The target is a DUF4442 domain-containing protein from Deinococcus.

Target sequence: MTQATLPAPAVQAVKAALHAIPMNATVGVQITDVGLGWASGECPDTPPFRNHLGTIHAGAQFLLAEAVSGAAFAGAFVQYVGEAVPLIEKLETHYVGRAVGDLTARAEIDPAALPAAYAEYQADGRARLPVKVTVKDGEDKPVMEAQAHWYLRRRPQDK

Starting minibinder: GEEVIILEEKIDENGNDIFAFVILLEDEKGNIYALAAFERLKPNGKLEKKKFPLEVFPKDDKEKLEEVLEKYRKELEEWKAQ

Predicted complex (target, then binder):
């Protein structure tokens, strides 16, 4: 399914914001692309994140999914960056396989959900959306699936 | 579906990075939702934005779509002159 792209400055703003978060930087999470309600990312397979079986710790998979879902959410609301605060309320995870090699992830918001979310934000200064994430390992095998529930709230004062 | 129409993406004569776009979304009832966003990043790092209300109209009303897009283009030229 083809997803709408965003202007390059908007993409770079979202990527910069996510990469500046110390936890993402420390683990090596990289947002590789951002569009209208979707994003992709990666996380390297490094020795500190491997378990005794040589597979990647579930925590690194969790962080990658959270970060990429946040990028997709920010991409859906890029016009409100600076005036609104995005917060994650819930991240549901299902680990479906052993993860070997560098991780990649893709996050998507159902486009059908966007009109109502925009209307709610404009009317009430709030919006909620689920973001679906699939994490794959270095062999392109799905290893973790997640649903991230993001919340957007307009700041009390326009910043 | 969804679509993003780029109205402008350039650096103007004063060094401002201008980008403006329109988000178009279609719901299951056959309505189009249109939302424009204009942004100007000045050389000193100041970011200026113009906000728009969400526009809603039937997807088969092509005259309304053209009217809304023309309104955004006129708004963009006025905003750029400020």
């Amino acid at each position: 399914m083809t997803q709408a792209t965003l202007p390059a400055p908007a993409v770079q703003a979202v990527k910069a914001a996510l990469h500046a978060i110390p936890m993402n930087a420390t683990v090596g999470v990289q947002i590789t692309d951002v569009g209208l309600g979707w994003a992709s990312g990666e996380c390297p397979d490094t020795p500190p994140f491997r378990n005794h079986l040589g597979t990647i710790h579930a925590g690194a998979q969790f962080l990658l999914a959270e970060a990429v879902s946040g990028a997709a959410f920010a991409g859906a609301f890029v016009q409100y960056v600076g005036e609104a605060v995005p917060l994650i309320e819930k991240l549901e995870t299902h680990y479906v396989g052993r993860a070997v090699g560098d991780l990649t992830a893709r996050a998507e918001i159902d486009p059908a959900a966007l009109p109502a979310a925009y209307a709610e934000y404009q009317a009430d200064g709030r919006a909620r959306l689920p973001v679906k994430v699939t994490v794959k390992d270095g062999e392109d095998k799905p290893v973790m699936e997640a649903q991230a529930h993001w919340y957007l709230r307009r700041r009390p004062q326009d910043k | 579906g969804e679509e993003v129409i780029i109205l402008e993406e350039k650096i103007d004569e004063n060094g401002n990075d201008i980008f403006a776009f329109v988000i178009l979304l279609e719901d299951e009832k056959g309505n189009i939702y249109a939302l424009a966003a204009f942004e100007r990043l000045k050389p000193n790092g100041k970011l200026e934005k113009k906000k728009f209300p969400l526009e809603v109209f039937p997807k088969d009303d092509k005259e309304k779509l053209e009217e809304v897009l023309e309104k955004y283009r006129k708004e963009l030229e006025e905003w750029k002159a400020q």

All structures and binding changes described here are computed by a model, and none has been measured.

## Variant 1: K49H/P53S

The binder's K49, on strand 4, hydrogen bonds to the backbone of target V81, while P53 in the following loop only grazes target Q122. With K49H/P53S, predicted binding is weaker, so the starting design remains the incumbent, the best design so far. The model cannot place this variant reliably. Histidine may be too short to reach V81, but losing the proline could also loosen the loop.

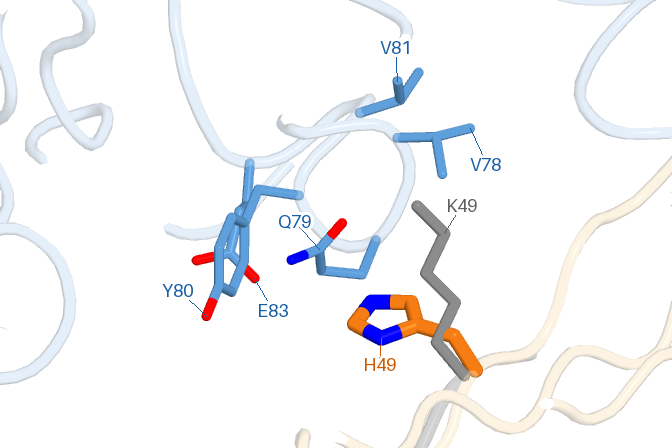
K49H overlaid on the incumbent's pose near target V81 and E83, with the old side chain gray, the new one orange and target residues blue. Each close-up shows one of several predicted models, with close polar atoms joined by dashes; the text goes by what most predictions agree on, which may be fewer bonds.

## Variant 2: F21H/L35A

F21 on binder strand 2 rests against target P7 and V78, and L35 on strand 3 against target Q79 and Y118. The double mutation scores below the incumbent and yields no trustworthy pose. Removing hydrophobic surface from two central positions is a plausible cause, though their shares cannot be separated.

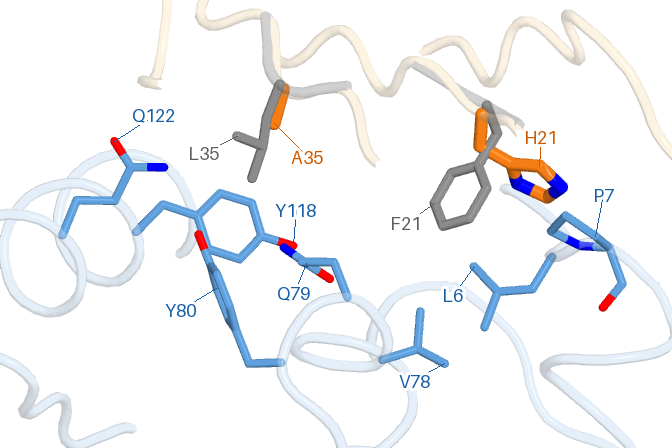
F21H/L35A overlaid on the incumbent's pose, among target P7, V78, Q79 and Y118.

## Variant 3: E39F

The binder's E39, on strand 3, makes only glancing contact with target V78 and Q79. Predicted binding is far stronger with phenylalanine, and E39F is carried forward. The ring packs against target V78 and V81, probably giving these valines a better nonpolar partner than a carboxylate. Elsewhere, binder K49 gains a salt bridge to target E83, and binder D17 and F19 pick up target P9 and A10, respectively.

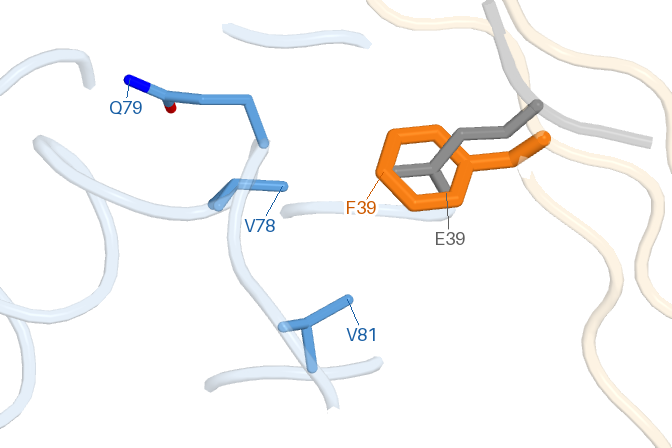
E39F beside target V78, Q79 and V81.

## Variant 4: F19Y/K49R

Binder F19, on strand 2, covers target P7, P9 and A10, while K49 engages the target's V81 backbone and E83. The pair is predicted to be harmless but no improvement, and the incumbent stays. Both new residues keep those partners, as might be expected when one aromatic ring replaces another and a long side chain stays positive.

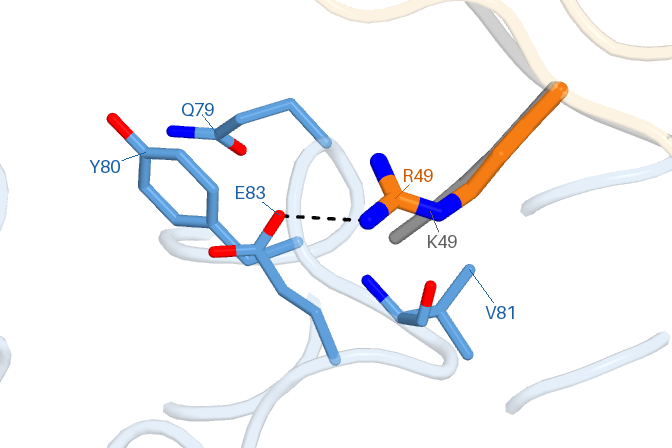
K49R with target Q79, Y80, V81 and E83.

## Variant 5: E2A

E2, in the binder's N-terminal loop, leans on target P111. Trimming it to alanine has a neutral predicted effect and is not kept. The alanine merely brushes target A4, L36 and P111, which suggests that the glutamate's packing contributes little.

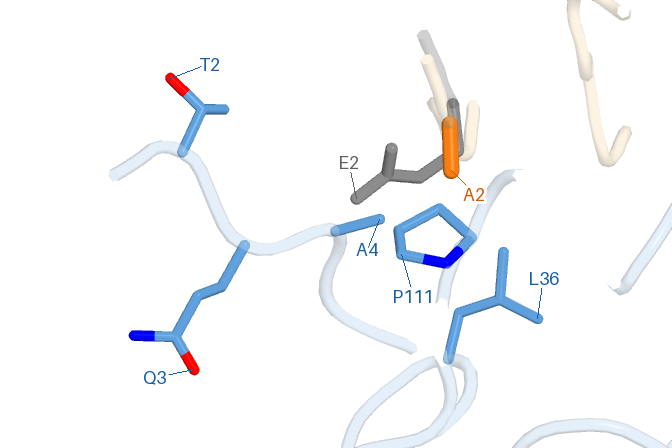
E2A near target A4, L36 and P111.

## Variant 6: F21V

This time binder F21, the partner of target P7 and V78, changes alone. The variant scores far below the incumbent, and its binding pose is uncertain. A short, branched valine probably cannot fill the space that the ring occupies between the binder's sheet and the target.

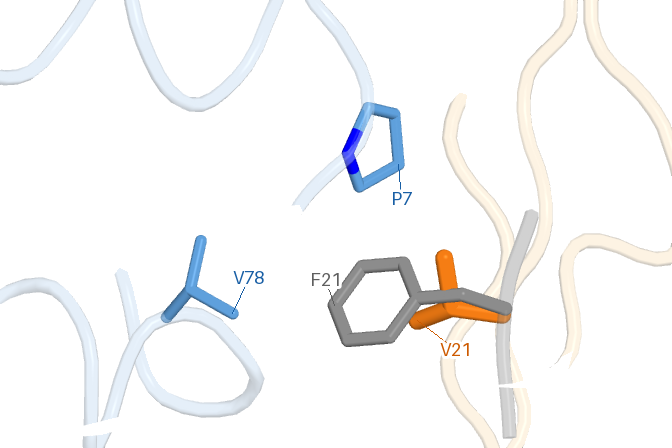
F21V with target P7 and V78.

## Variant 7: I6Y/E9F

On binder strand 1, I6 touches target P7, and E9 lies against target P7 and P9 while hydrogen bonding to the A8 backbone. The predicted effect is strongly negative, with no dependable complex to inspect. Phenylalanine cannot supply a side-chain hydrogen bond, and tyrosine may crowd P7. Either could be responsible.

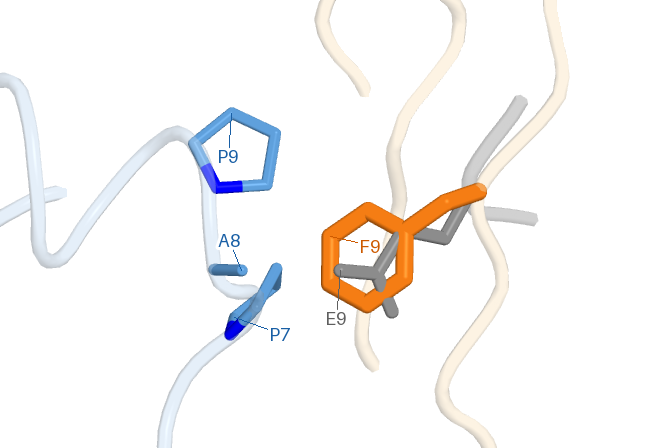
E9F alongside target P7, A8 and P9.

## Variant 8: E2Q/F21Q

Glutamine replaces both binder E2, which contacts target P111, and binder F21, which contacts target P7 and V78. The result scores about level with the incumbent, and neither mutation is adopted. Binder Q2 touches target A4, L36 and P111, while Q21 retains only P7. Glutamine reaches farther than valine, so length may matter more than aromaticity at position 21, although Q2 could be masking a loss.

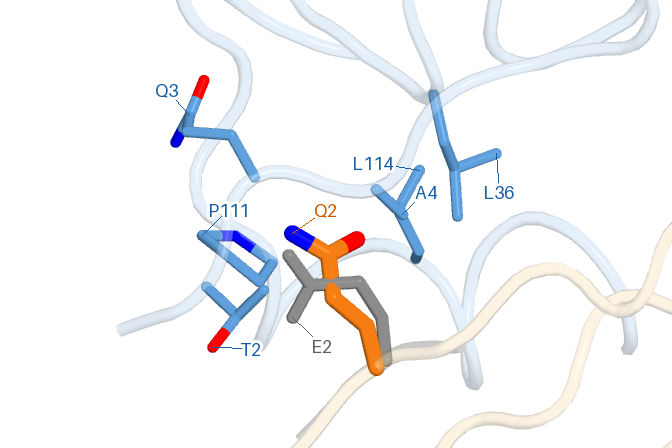
E2Q among target A4, L36, P111 and L114.

## Variant 9: D17T/K51V

D17 on binder strand 2 sits against target P9, and K51 on strand 4 forms a salt bridge with target E83. Together the mutations are predicted to be helpful, and this variant becomes the incumbent. T17 keeps the P9 contact, while V51 trades the salt bridge for packing against target Q79 and Y80. Binder F39 also shifts from the target's two valines to Q79. Since binder K49 still pairs with E83, a second lysine may be worth less than compact packing, but T17 could share the credit.

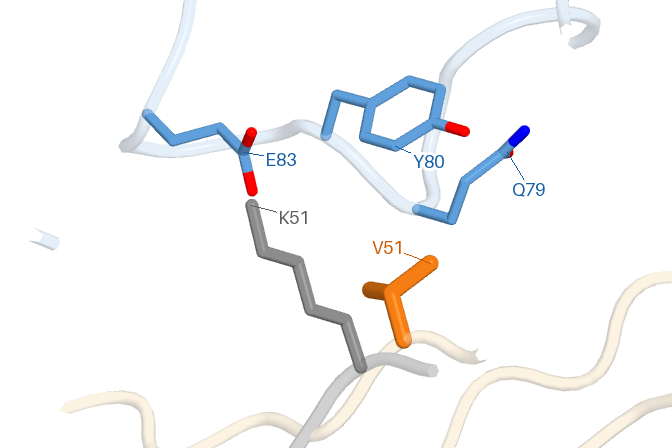
K51V next to target Q79, Y80 and E83.

## Variant 10: F19W/Y33V

Binder F19 spans target P7, P9 and A10, and Y33 on strand 3 meets P115 in a target helix. Predicted binding is essentially unchanged, so the incumbent holds. W19 keeps P7 and P9 but loses A10, and V33 still reaches P115. The larger ring seems to add little at 19, and the ring at 33 looks dispensable.

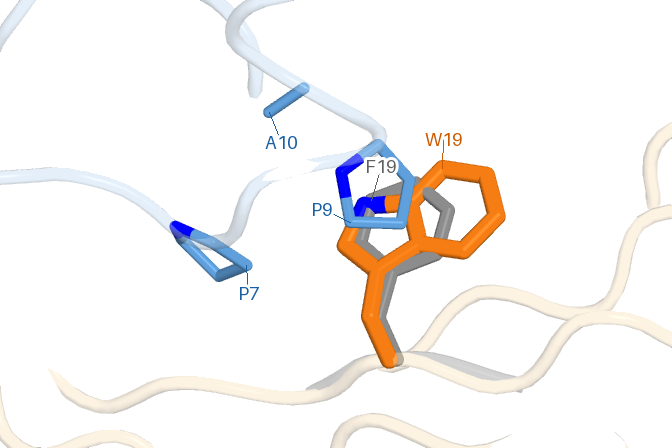
F19W with target P7, P9 and A10.

## Variant 11: L25F/Y33M

L25 on binder strand 2 nestles against the target's helical L114, P115 and Y118, with binder Y33 also on P115. These mutations are predicted to be very harmful. Both new residues keep their partners, but binder L54 loses its packing with target Y118 and A119, and binder L35 loses target Q79. The bulkier F25 may prop the sheet away from the helix, though it is not tested alone.

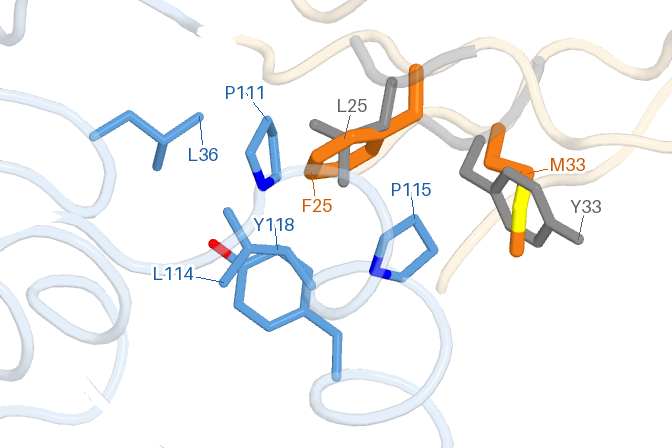
L25F/Y33M facing target L114, P115 and Y118.

## Variant 12: Y33L/V51Y

In the incumbent, Y33 contacts target P115, and V51 contacts target Q79 and Y80. Predicted binding becomes much weaker. L33 holds on to P115, and Y51 even adds contact with target E83 and a hydrogen bond to the V81 backbone. However, binder K49 loses its E83 salt bridge and its bond to the target's Q79 backbone. The tyrosine may be displacing more valuable interactions than it makes, although a cost from L33 is also possible.

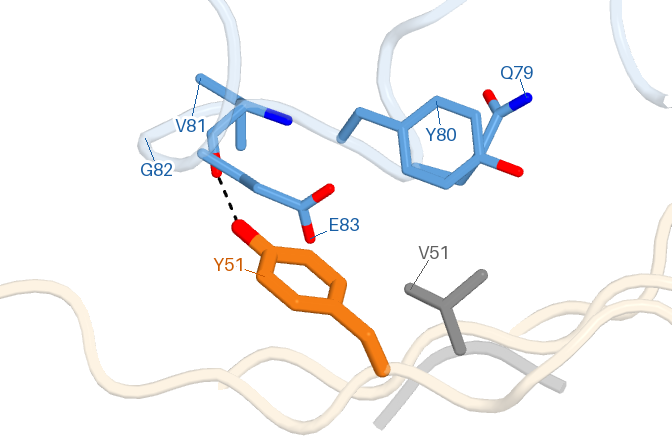
V51Y beside target Q79, Y80, V81 and E83.

## Variant 13: Y33F/F52I

Binder Y33 rests on target P115, and the loop residue F52 hydrogen bonds through its backbone to target Q122. The variant roughly ties with the incumbent and is set aside. F33 preserves the P115 contact, while I52 has no consistent partner. Apparently neither the tyrosine hydroxyl nor that backbone bond is essential.

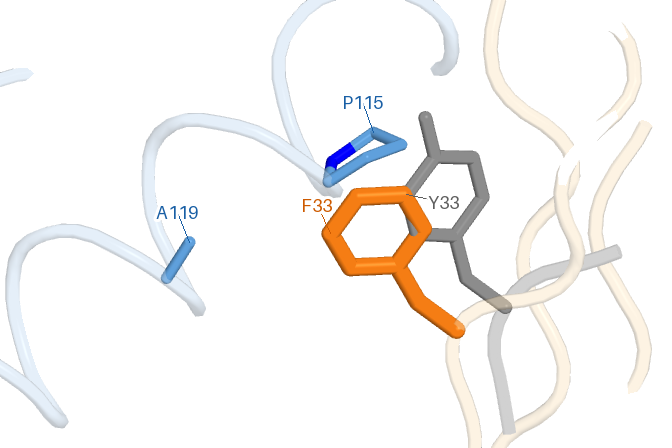
Y33F near target P115 and A119.

## Variant 14: E2I/L35N

The binder's E2 touches target P111, and its L35 lies against target Q79 and Y118. The predicted effect is negligible, leaving the incumbent in place. I2 spreads over target A4, L36, P111 and L114, and N35 exchanges the leucine's packing for a hydrogen bond to target Y80. Position 35 thus seems able to accept a polar residue that finds a partner.

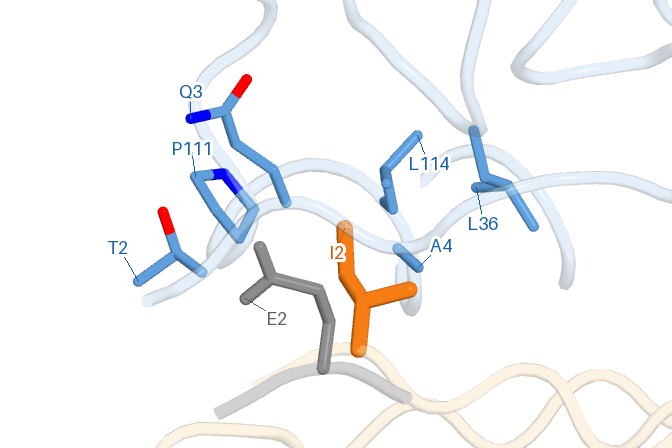
E2I among target A4, L36, P111 and L114.

## Variant 15: E2I/L54F

The same mutation of binder E2, beside target P111, now accompanies one at L54, a binder loop residue that packs against target Y118 and A119 and bonds through its backbone to Q122. This pair scores far below the incumbent. I2 repeats its previous contacts, while F54 touches Y118 and Q122 but gives up A119 and the hydrogen bond. Because E2I is tolerated in variant 14, a poorly fitting ring at 54 is the likelier cause.

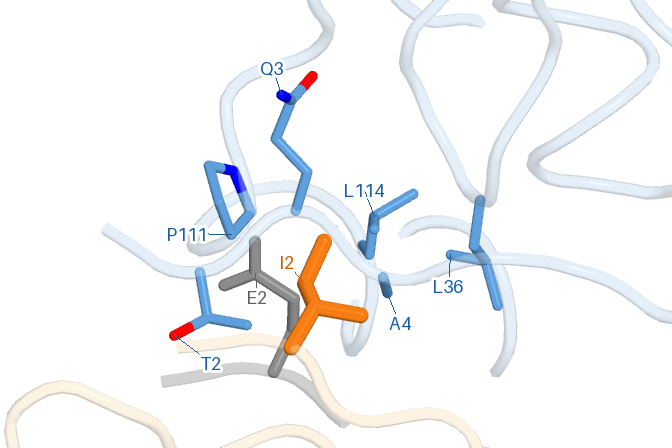
E2I in this variant, with target A4, L36, P111 and L114.

## Variant 16: V4Y/V51K

V4 on binder strand 1 contacts target A4 and L36, and binder V51 contacts target Q79 and Y80. Predicted binding is far weaker, and the model settles on no reliable arrangement. Restoring lysine may undo some of variant 9's gain, but earlier designs dock with K51, so crowding by tyrosine at 4 is a reasonable suspect.

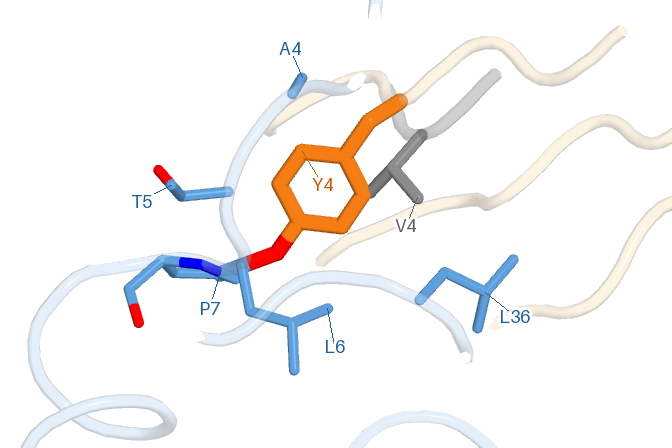
V4Y near target A4, T5, P7 and L36.

## Variant 17: E3F/E9F

On binder strand 1, E3 hardly reaches target A4, whereas E9 contacts target P7 and P9 and bonds to the A8 backbone. Two phenylalanines here have a strongly negative predicted effect. F3 remains peripheral, and F9 lies against A8 and P9 without the hydrogen bond. Binder F21 and L35 also lose target V78 and Q79, respectively. E9F is shared with variant 7, which points to position 9 without isolating it.

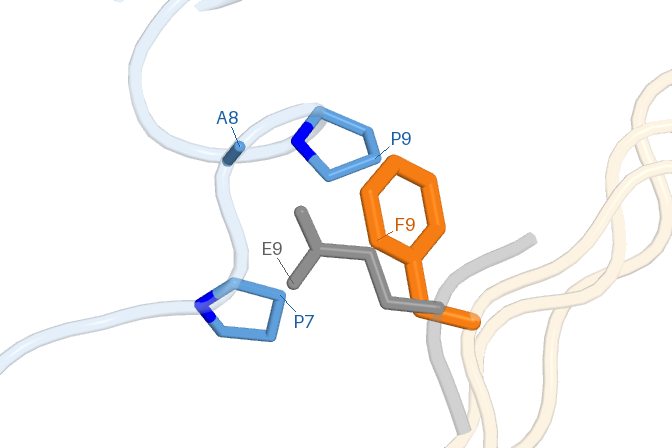
E9F in this variant, beside target P7, A8 and P9.

## Variant 18: Y33V/L35Q

Both positions lie on binder strand 3, Y33 against target P115 and L35 against target Q79 and Y118. The variant scores above the incumbent, and both mutations are kept. V33 only skims P115, which binder D27 now contacts, and Q35 hydrogen bonds to target Q79 and Y80. Y33V brings no evident gain in variant 10, so glutamine is the likelier contributor, perhaps because it reaches two partners where the shorter asparagine bonds only to Y80.

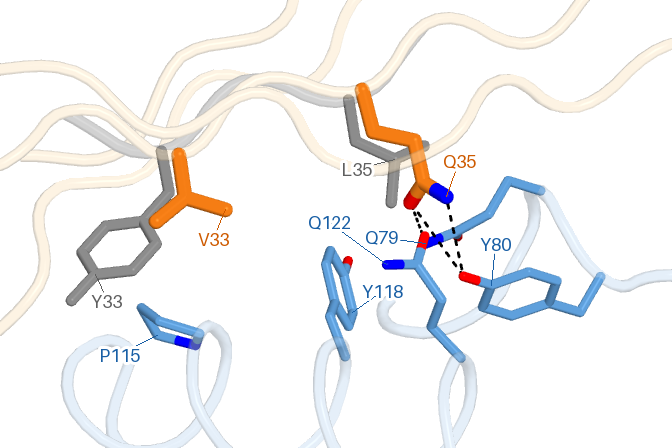
Y33V/L35Q with target Q79, Y80, P115 and Y118.

## The final design and what the target wants

The best design overall is variant 18, which carries D17T/Y33V/L35Q/E39F/K51V and has far stronger predicted binding than the start, with a confidently modelled interface.

Final sequence: GEEVIILEEKIDENGNTIFAFVILLEDEKGNIVAQAAFFRLKPNGKLEKKVFPLEVFPKDDKEKLEEVLEKYRKELEEWKAQ

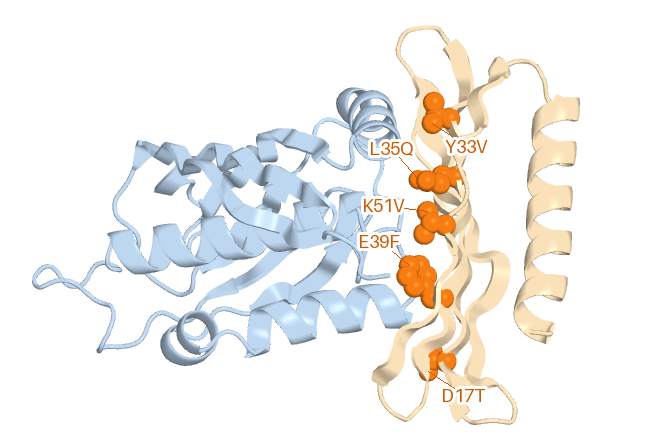
The final complex, with the target pale blue, the binder pale orange and side chains that differ from the start as orange spheres.

The predictions favor a largely hydrophobic sheet with a few well-placed polar groups. Against the target's loop from V78 to E83, they favor phenylalanine at binder position 39, the only gain traced to a single mutation, along with a hydrogen-bonding glutamine at 35, a compact valine at 51, and lysine or arginine at 49 to pair with E83.

The target's P7 to A10 stretch is best served in the model by an aromatic residue at binder position 19, a side chain with enough reach at 21, and E9 for its bond to the target backbone. On the target helix around P115 and Y118, the predictions prefer leucines at binder positions 25 and 54. Binder positions 2 and 33 appear more forgiving.

The main things to avoid are a short side chain at 21 and extra bulk where an aliphatic residue already fits. Every variant with a new aromatic residue at binder position 4, 6, 9, 25, 51 or 54 has much weaker predicted binding, although each also carries a second mutation.